Target, a DUF4286 domain-containing protein from Bacteroidota: MYLQNVTFNIDTQAEVEFLSWMKTQHIPEIMATGLPTNFKILKLLTEVHNGGSTYSFQYAFETKQHYDIYEAIHFDGLIAKVDARYKGKYVFFASLLQEMDV

Starting binder, a nanobody: EVQLLESGGGEVQPGGSLRLSCAASGFTFSDYSMSWYRQAPGKQREWVSVITTEGSTYYAESVKGRFTISRDNAKNTLYLQMSSLRAEDTAVYYCVRLYKPGVIYYSGDYPYWGQGTLVTVKP

Computed backbone of the complex, before any changes:
């Protein structure tokens, strides 16, 4: 299982509306691509930076190929929608993780 | 300063061919996946094609077999070879720089869009 971790730091003034939009509009659109199988929303509690709140949005992929297709075809357009709505109010970082056997 | 400058658009008859180019500057071109999008009059921007840093290519179903994306990292240039053009391909075509893993992006840094080049396929 592969996990795309998309971390946003969002201005605190926009935080509540951003989470609402993510849950009701954006994440449903991401899941509608049919490529991620699950998601999680995590808030960073040990953050030491001021002016924003940090959230991890995690999307699970069954295979590397499903992730590669999603990243190549959909991810840039989906991030562009975040930028169109929250211009000047966020930074983000993305990474891909592989679940290791325990 | 990041710049993406598209060229090669114009008018063409149905069944014709065009080659779009995108000259990139202000960044290490080979580190980025690159994409083409298009926007027809009165429609939303739609994805056309992508080429990854590893050279893998993917295409929207509507252009498969007719369009070919390529890149020349030595010339910092992205290409889109379009053939068998149809009236439905009429749009402004945009060169897009995609994300680089491990980089923090500020608002407006991703995705980065060129200004576009108009392709008109005459009916």
């Amino acid at each position: 299982m592969y996990l795309q971790n998309v971390t946003f730091n969002i201005d605190t003034q926009a935080e509540v509306e951003f989470l609402s939009w993510m849950k009701t509009q954006h994440i449903p659109e991401i899941m509608a691509t049919g490529l991620p199988t699950n998601f999680k929303i995590l808030k960073l509690l040990t953050e030491v930076h001021n002016g924003g709140s940090t959230y991890s949005f995690q999307y699970a992929f069954e295979t590397k190929q499903h992730y590669d297709i999603y990243e190549a075809i959909h991810f840039d357009g989906l991030i562009a929608k975040v930028d169109a709505r929250y211009k000047g109010k966020y930074v983000f970082f993305a990474s891909l993780l592989q679940e290791m056997d325990v | 300063e990041v710049q993406l400058l598209e060229s090669g658009g114009g008018e063409v008859q149905p069944g014709g061919s065009l080659r779009l180019s995108c000259a990139a500057s202000g960044f290490t071109f080979s580190d980025y996946s690159m994409s083409w999008y298009r926007q027809a009059p009165g429609k939303q921007r739609e994805w056309v094609s992508v080429i990854t840093t590893e050279g893998s290519t993917y295409y929207a179903e509507s252009v498969k077999g007719r369009f070919t994306i390529s890149r020349d990292n030595a010339k910092n240039t992205l290409y889109l070879q379009m053939s068998s053009l149809r009236a439905e391909d009429t749009a402004v075509y945009y060169c897009v720089r995609l994300y680089k893993p491990g980089v923090i992006y500020y608002s407006g840094d991703y995705p980065y869009w060129g200004q576009g080049t108009l392709v008109t396929v005459k009916p």

The target site spans a helical stretch from Tyr67 to Asp83, a loop from Tyr86 to Gly88, and a strand from Tyr90 to Leu96. The nanobody meets it mainly through CDR3, which holds every changed position unless noted. Numbering is sequential along each chain. Structures and binding outcomes alike are computed, so they are plausible guesses rather than measurements.

## Design 1

Problem: Binder Tyr105 pairs backbones with target Phe92 and rests against it. Binder Ser107 hydrogen-bonds to target Asp83 and Gly88. Hypothetically, would Y105F/S107A make binding worse or better?

Solution: Far worse, by prediction, with no reliable pose. Both changes remove a hydroxyl. Losing the serine's hydrogen bonds is a plausible cause, though neither change is tested alone.

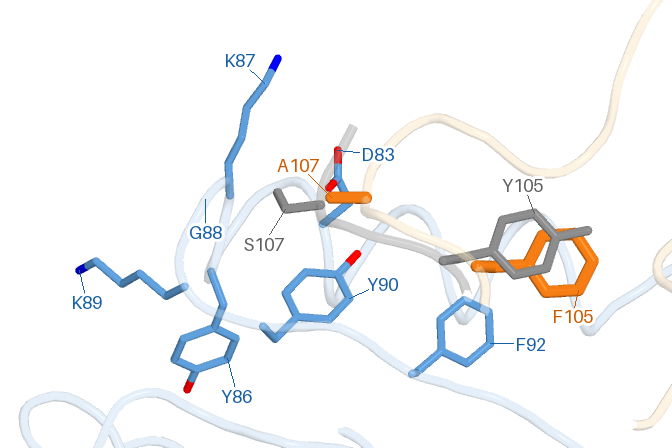
Y105F/S107A near target Asp83, Gly88 and Phe92, with old side chains gray, new ones orange and target residues blue. Only one of the repeated predictions is pictured each time, with dashes for its possible hydrogen bonds; the text goes by what most predictions agree on, which may be fewer bonds.

## Design 2

Problem: Binder Tyr105 and Tyr106 lie against target Phe92 and Val91, respectively. Would Y105W/Y106L bind less well than the starting design?

Solution: Yes, it is predicted to bind less well. Its placement is uncertain, so contacts cannot explain why.

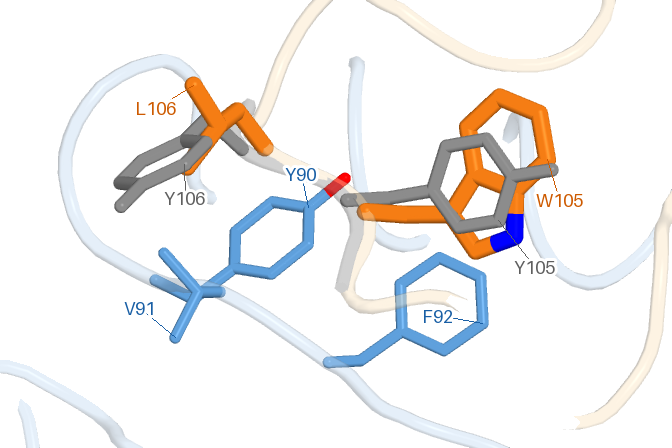
Y105W/Y106L beside target Tyr90, Val91 and Phe92.

## Design 3

Problem: Binder Tyr99 hydrogen-bonds to target Tyr67 and contacts Glu71, Phe75 and Ala94; binder Tyr105 meets target Phe92. Comment on whether Y99G/Y105R favours or disfavours binding.

Solution: It disfavours predicted binding, and no dependable pose emerges. Giving up both rings probably costs hydrophobic packing.

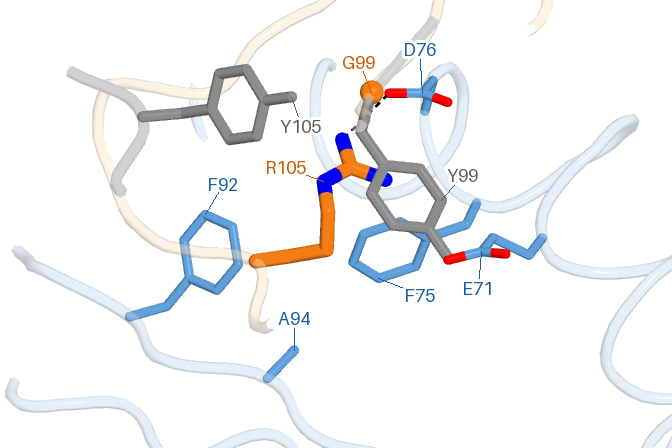
Y99G/Y105R near target Phe75 and Phe92, with the old binder overlaid on the new pose.

## Design 4

Problem: Binder Val50, in CDR2, sits against target Ala72, while binder Gly102 grazes target Phe93 and Ala94. Is V50F/G102R predicted to bind more strongly?

Solution: No, it appears to bind far more weakly and cannot be placed reliably. Both side chains grow considerably, so crowding is possible.

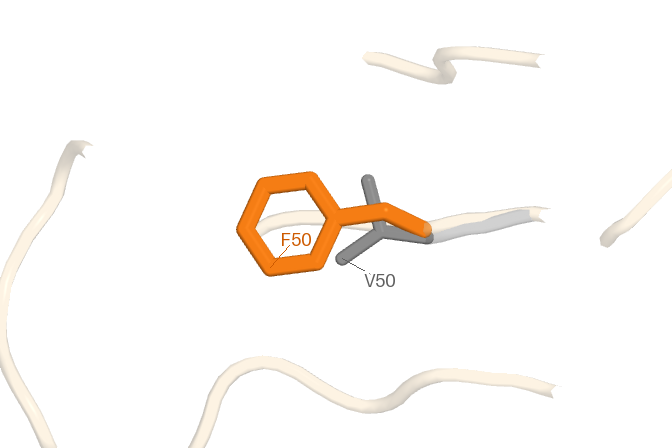
V50F, with the old binder overlaid on the new pose.

## Design 5

Problem: Binder Tyr99 reaches target Tyr67, Glu71, Phe75 and Ala94, and binder Tyr106 covers target Val91. Hypothetically, would Y99L/Y106R make binding worse or better?

Solution: Better, by prediction, making this the best design so far. Binder Leu99 gives up the bond to target Tyr67 and settles against Phe75, Asp76 and Phe92. Binder Arg106 retains target Val91. Binder Tyr110 leaves target Phe75 and Asp76 and hydrogen-bonds to Tyr90. Leucine may fit the target's phenylalanines better, although arginine could also contribute. Both changes carry forward.

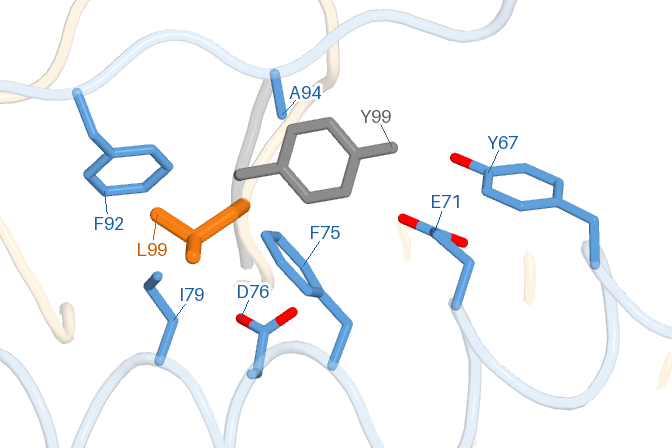
Y99L among target Tyr67, Phe75, Asp76 and Phe92.

## Design 6

Problem: Binder Gly102 now pairs backbones with target Ala94. Binder Tyr110 contacts target Ile79, Asp83 and Phe92 and bonds to Tyr90. Would G102F/Y110S bind less well than the best design so far?

Solution: Yes, modelled binding is weaker. Binder Phe102 keeps the backbone bond and adds target Phe93 and Ser95, but binder Ser110 makes no lasting contact. Losing the tyrosine probably outweighs the added packing.

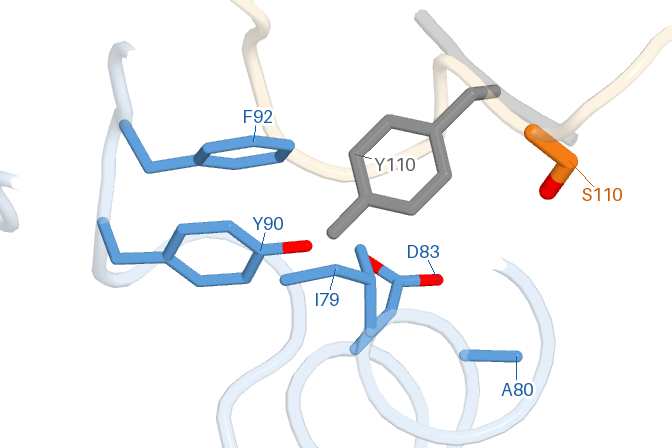
Y110S near target Ile79, Asp83, Tyr90 and Phe92.

## Design 7

Problem: Binder Val103 skims the target strand. Binder Ser107 bonds to target Asp83 and Gly88 and touches Lys87 and Tyr90. Does V103A/S107N favour or disfavour binding?

Solution: It disfavours computed binding. Binder Ala103 remains peripheral, and Asn107 keeps only the bond to target Gly88. Binder Leu99 loses target Asp76, and binder Tyr110 loses target Ile79 and Tyr90. Asparagine may be too large for the serine's niche, displacing the loop.

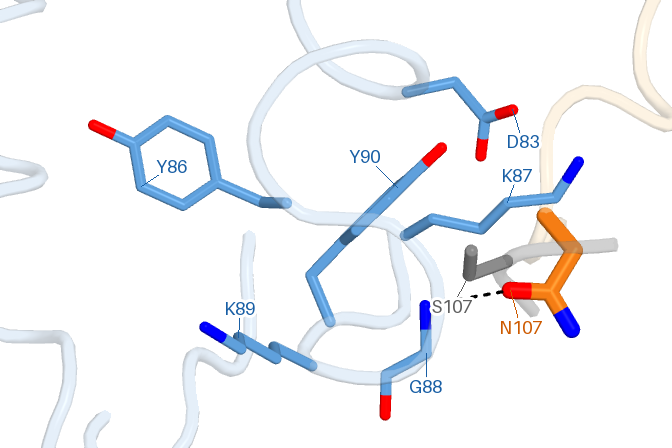
S107N beside target Asp83, Lys87, Gly88 and Tyr90.

## Design 8

Problem: Binder Leu98 brushes target Ala72 and Asp76; binder Leu99 contacts target Phe75, Asp76 and Phe92. Is L98I/L99F predicted to bind more strongly?

Solution: No, it appears to bind far more weakly. Binder Ile98 stays marginal, while Phe99 keeps both target phenylalanines but loses Asp76. A rigid ring may fit less well than leucine, but this small contact difference hardly explains so large a drop.

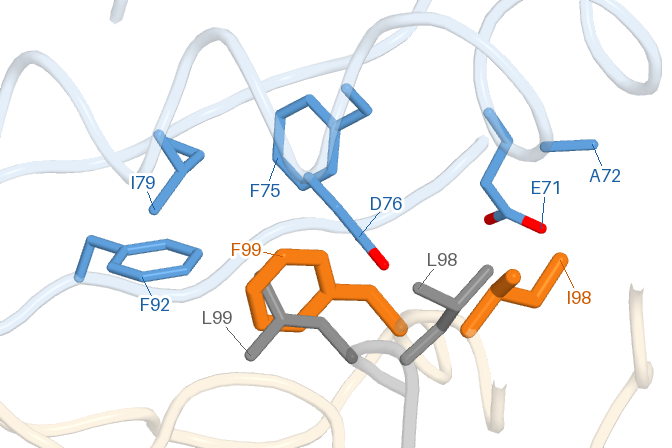
L98I/L99F near target Ala72, Phe75, Asp76 and Phe92.

## Design 9

Problem: Binder Pro101 lightly touches target Tyr67, Glu71 and Ala94, and binder Tyr105 pairs with target Phe92. Hypothetically, would P101R/Y105F make binding worse or better?

Solution: Worse, by prediction. Binder Phe105 preserves the tyrosine's contacts, and Arg101 forms salt bridges with target Glu71 and Asp76. However, binder Leu99 loses target Phe75, and binder Gly102 loses its backbone bond to target Ala94. Reaching those acids may pull the loop out of position.

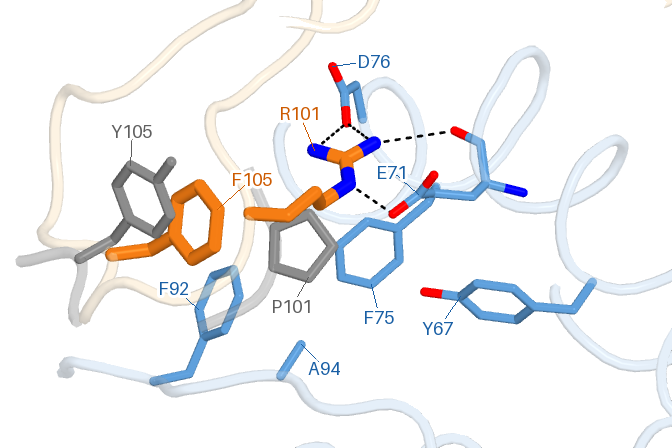
P101R/Y105F near target Glu71, Asp76, Phe92 and Ala94.

## Design 10

Problem: Binder Arg106 rests on target Val91, and binder Ser107 links target Asp83 and Gly88. Would R106W/S107N bind less well than the best design so far?

Solution: Yes, predicted binding is far weaker, with no trustworthy pose. Asparagine may again disrupt the serine's bonding, though tryptophan could share the blame.

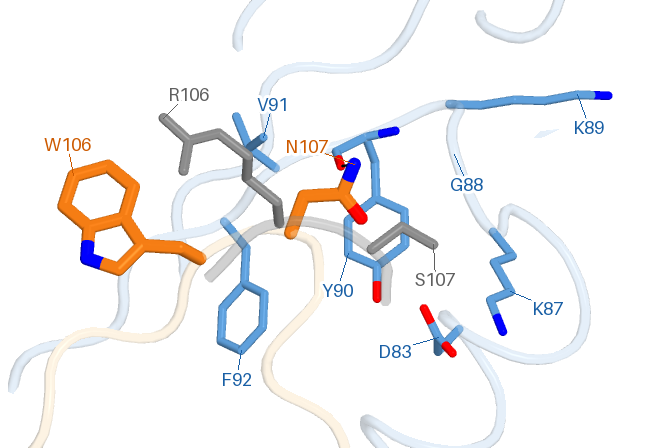
R106W/S107N beside target Asp83, Gly88 and Val91.

## Design 11

Problem: Binder Ile104 and Tyr105 contact target Val91 and Phe92, respectively. Comment on whether I104S/Y105V favours or disfavours binding.

Solution: It disfavours modelled binding. Binder Val105 keeps the backbone bond and packing with target Phe92, but binder Ser104 only grazes the strand. Target Asp76 shifts from binder Leu99 to Tyr110, which loses its bond to target Tyr90. Smaller side chains probably bury less of the hydrophobic strand.

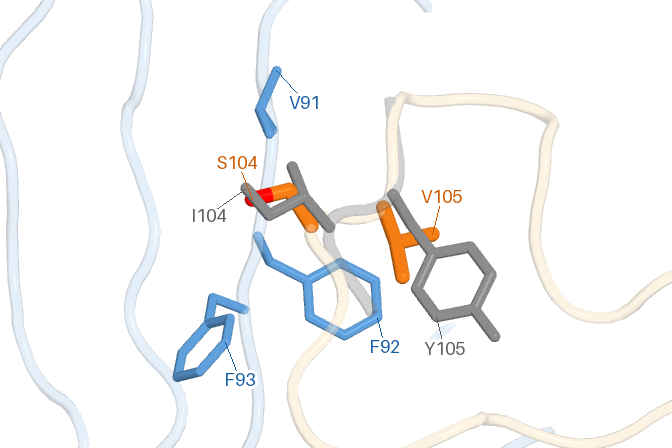
I104S/Y105V along target Val91, Phe92 and Phe93.

## Design 12

Problem: Binder Leu99 meets target Phe75, Asp76 and Phe92, and binder Arg106 meets target Val91. Is L99Y/R106L predicted to bind more strongly?

Solution: No, it appears to bind more weakly. Binder Tyr99 trades target Asp76 for packing and a hydrogen bond with Ala94, while binder Leu106 retains target Val91. Binder Tyr37 and Tyr110 pick up target Asp76, but the bond to target Tyr90 disappears. This fits a preference for leucine at 99, arginine at 106, or both.

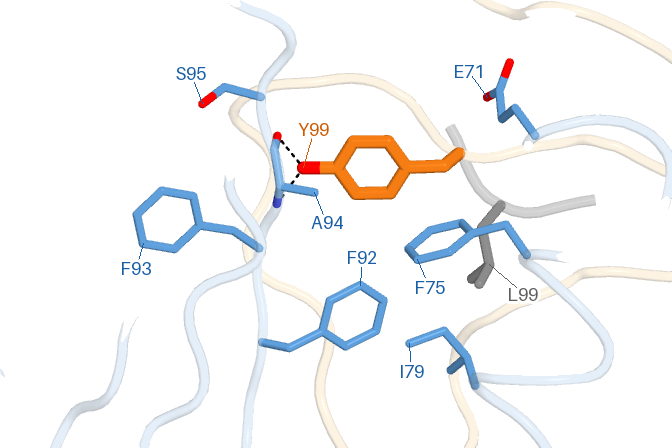
L99Y among target Phe75, Phe92 and Ala94.

## Design 13

Problem: Binder Ile104 leans on target Val91, and binder Tyr105 on target Phe92. Hypothetically, would I104E/Y105R make binding worse or better?

Solution: Far worse, by prediction, and the pose is unresolved. Charged groups are costly to bury and probably suit this hydrophobic strand poorly.

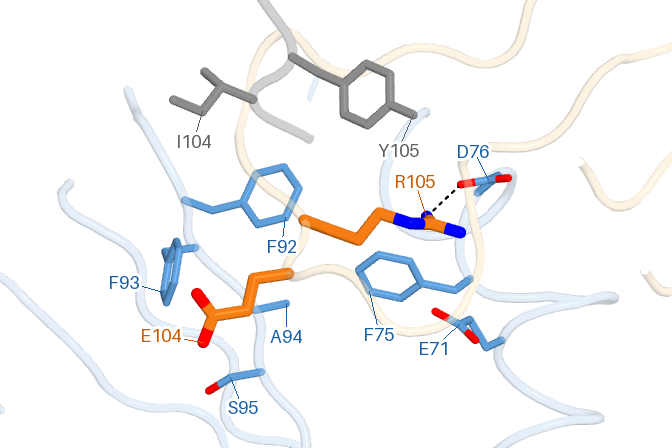
I104E/Y105R near target Phe92 and Phe93, with the old binder overlaid on the new pose.

## Design 14

Problem: Binder Val50 in CDR2 touches target Ala72, and binder Ser107 bonds to target Asp83 and Gly88. Would V50Y/S107M bind less well than the best design so far?

Solution: Yes, it is expected to bind far less well, and no clear placement emerges. Methionine cannot replace the serine's hydroxyl bonds, and tyrosine may crowd the target helix.

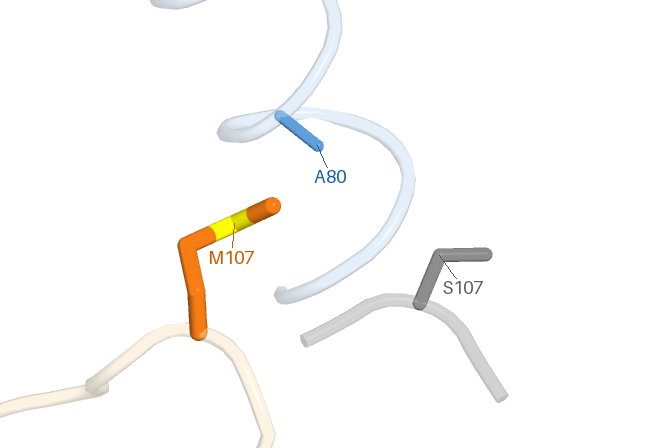
S107M near target Ala80, with the old binder overlaid on the new pose.

## Design 15

Problem: Binder Leu98 skims target Ala72 and Asp76; binder Tyr110 engages target Ile79, Asp83, Tyr90 and Phe92. Does L98W/Y110N favour or disfavour binding?

Solution: It strongly disfavours predicted binding, leaving no reliable pose. As in Design 6, removing the ring that spans helix and strand probably hurts, and tryptophan's bulk may add to that.

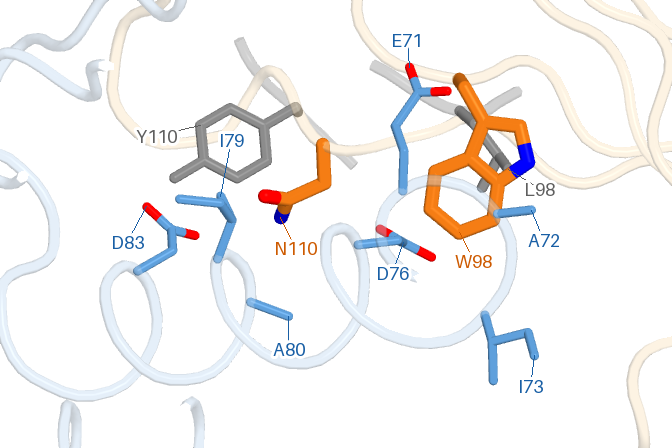
L98W/Y110N near target Ala72, Asp76, Ile79 and Asp83.

## Design 16

Problem: Binder Val50 in CDR2 contacts target Ala72, while binder Pro101 brushes target Tyr67, Glu71 and Ala94. Is V50T/P101N predicted to bind more strongly?

Solution: Yes, it appears to bind far more strongly, and both changes are kept. Binder Thr50, shaped like valine, still touches target Ala72 and now hydrogen-bonds to its backbone. Binder Asn101 hydrogen-bonds to target Tyr67 and lies against Ala94 and Ser95. Both plausibly help by adding polar bonds with little bulk, though their shares cannot be separated.

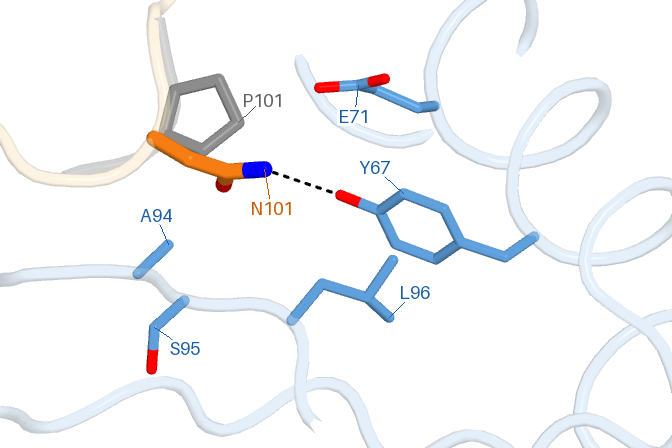
P101N beside target Tyr67, Ala94 and Ser95.

## What this target wants

The best design overall carries V50T/Y99L/P101N/Y106R: EVQLLESGGGEVQPGGSLRLSCAASGFTFSDYSMSWYRQAPGKQREWVSTITTEGSTYYAESVKGRFTISRDNAKNTLYLQMSSLRAEDTAVYYCVRLLKNGVIYRSGDYPYWGQGTLVTVKP

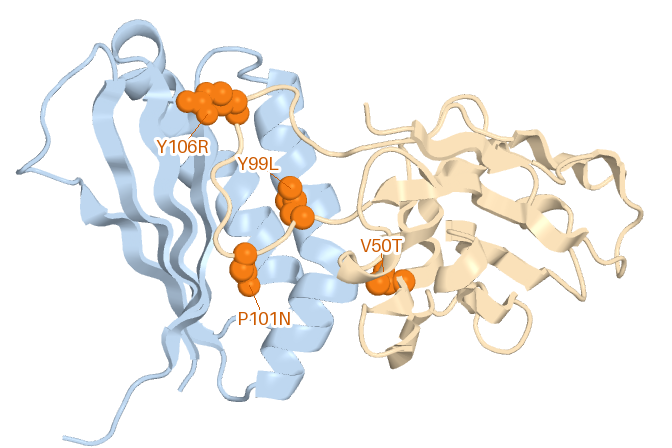
The final complex, with the target pale blue, the binder pale orange and side chains differing from the start as orange spheres.

This design is predicted to bind far better than the start, with moderate confidence in its interface. Because changes come in pairs, preferences at single positions are inferences.

The predictions favour a CDR3 that follows the target strand, with binder Gly102 and Tyr105 pairing backbones with target Ala94 and Phe92. Hydrophobic Ile104 and long-chained Arg106 on the binder cover target Phe93 and Val91. Between helix and strand, the binder does best with leucine at 99 and tyrosine at 110. Its small Ser107 and the Gly108 backbone hold target Asp83, while compact polar side chains at binder positions 50 and 101 bond to target Ala72 and Tyr67.

In the binder, the predictions argue against rings at 50, charges at 104 and 105, replacing Ser107, shrinking Tyr110, and gaining salt bridges at the expense of backbone pairing.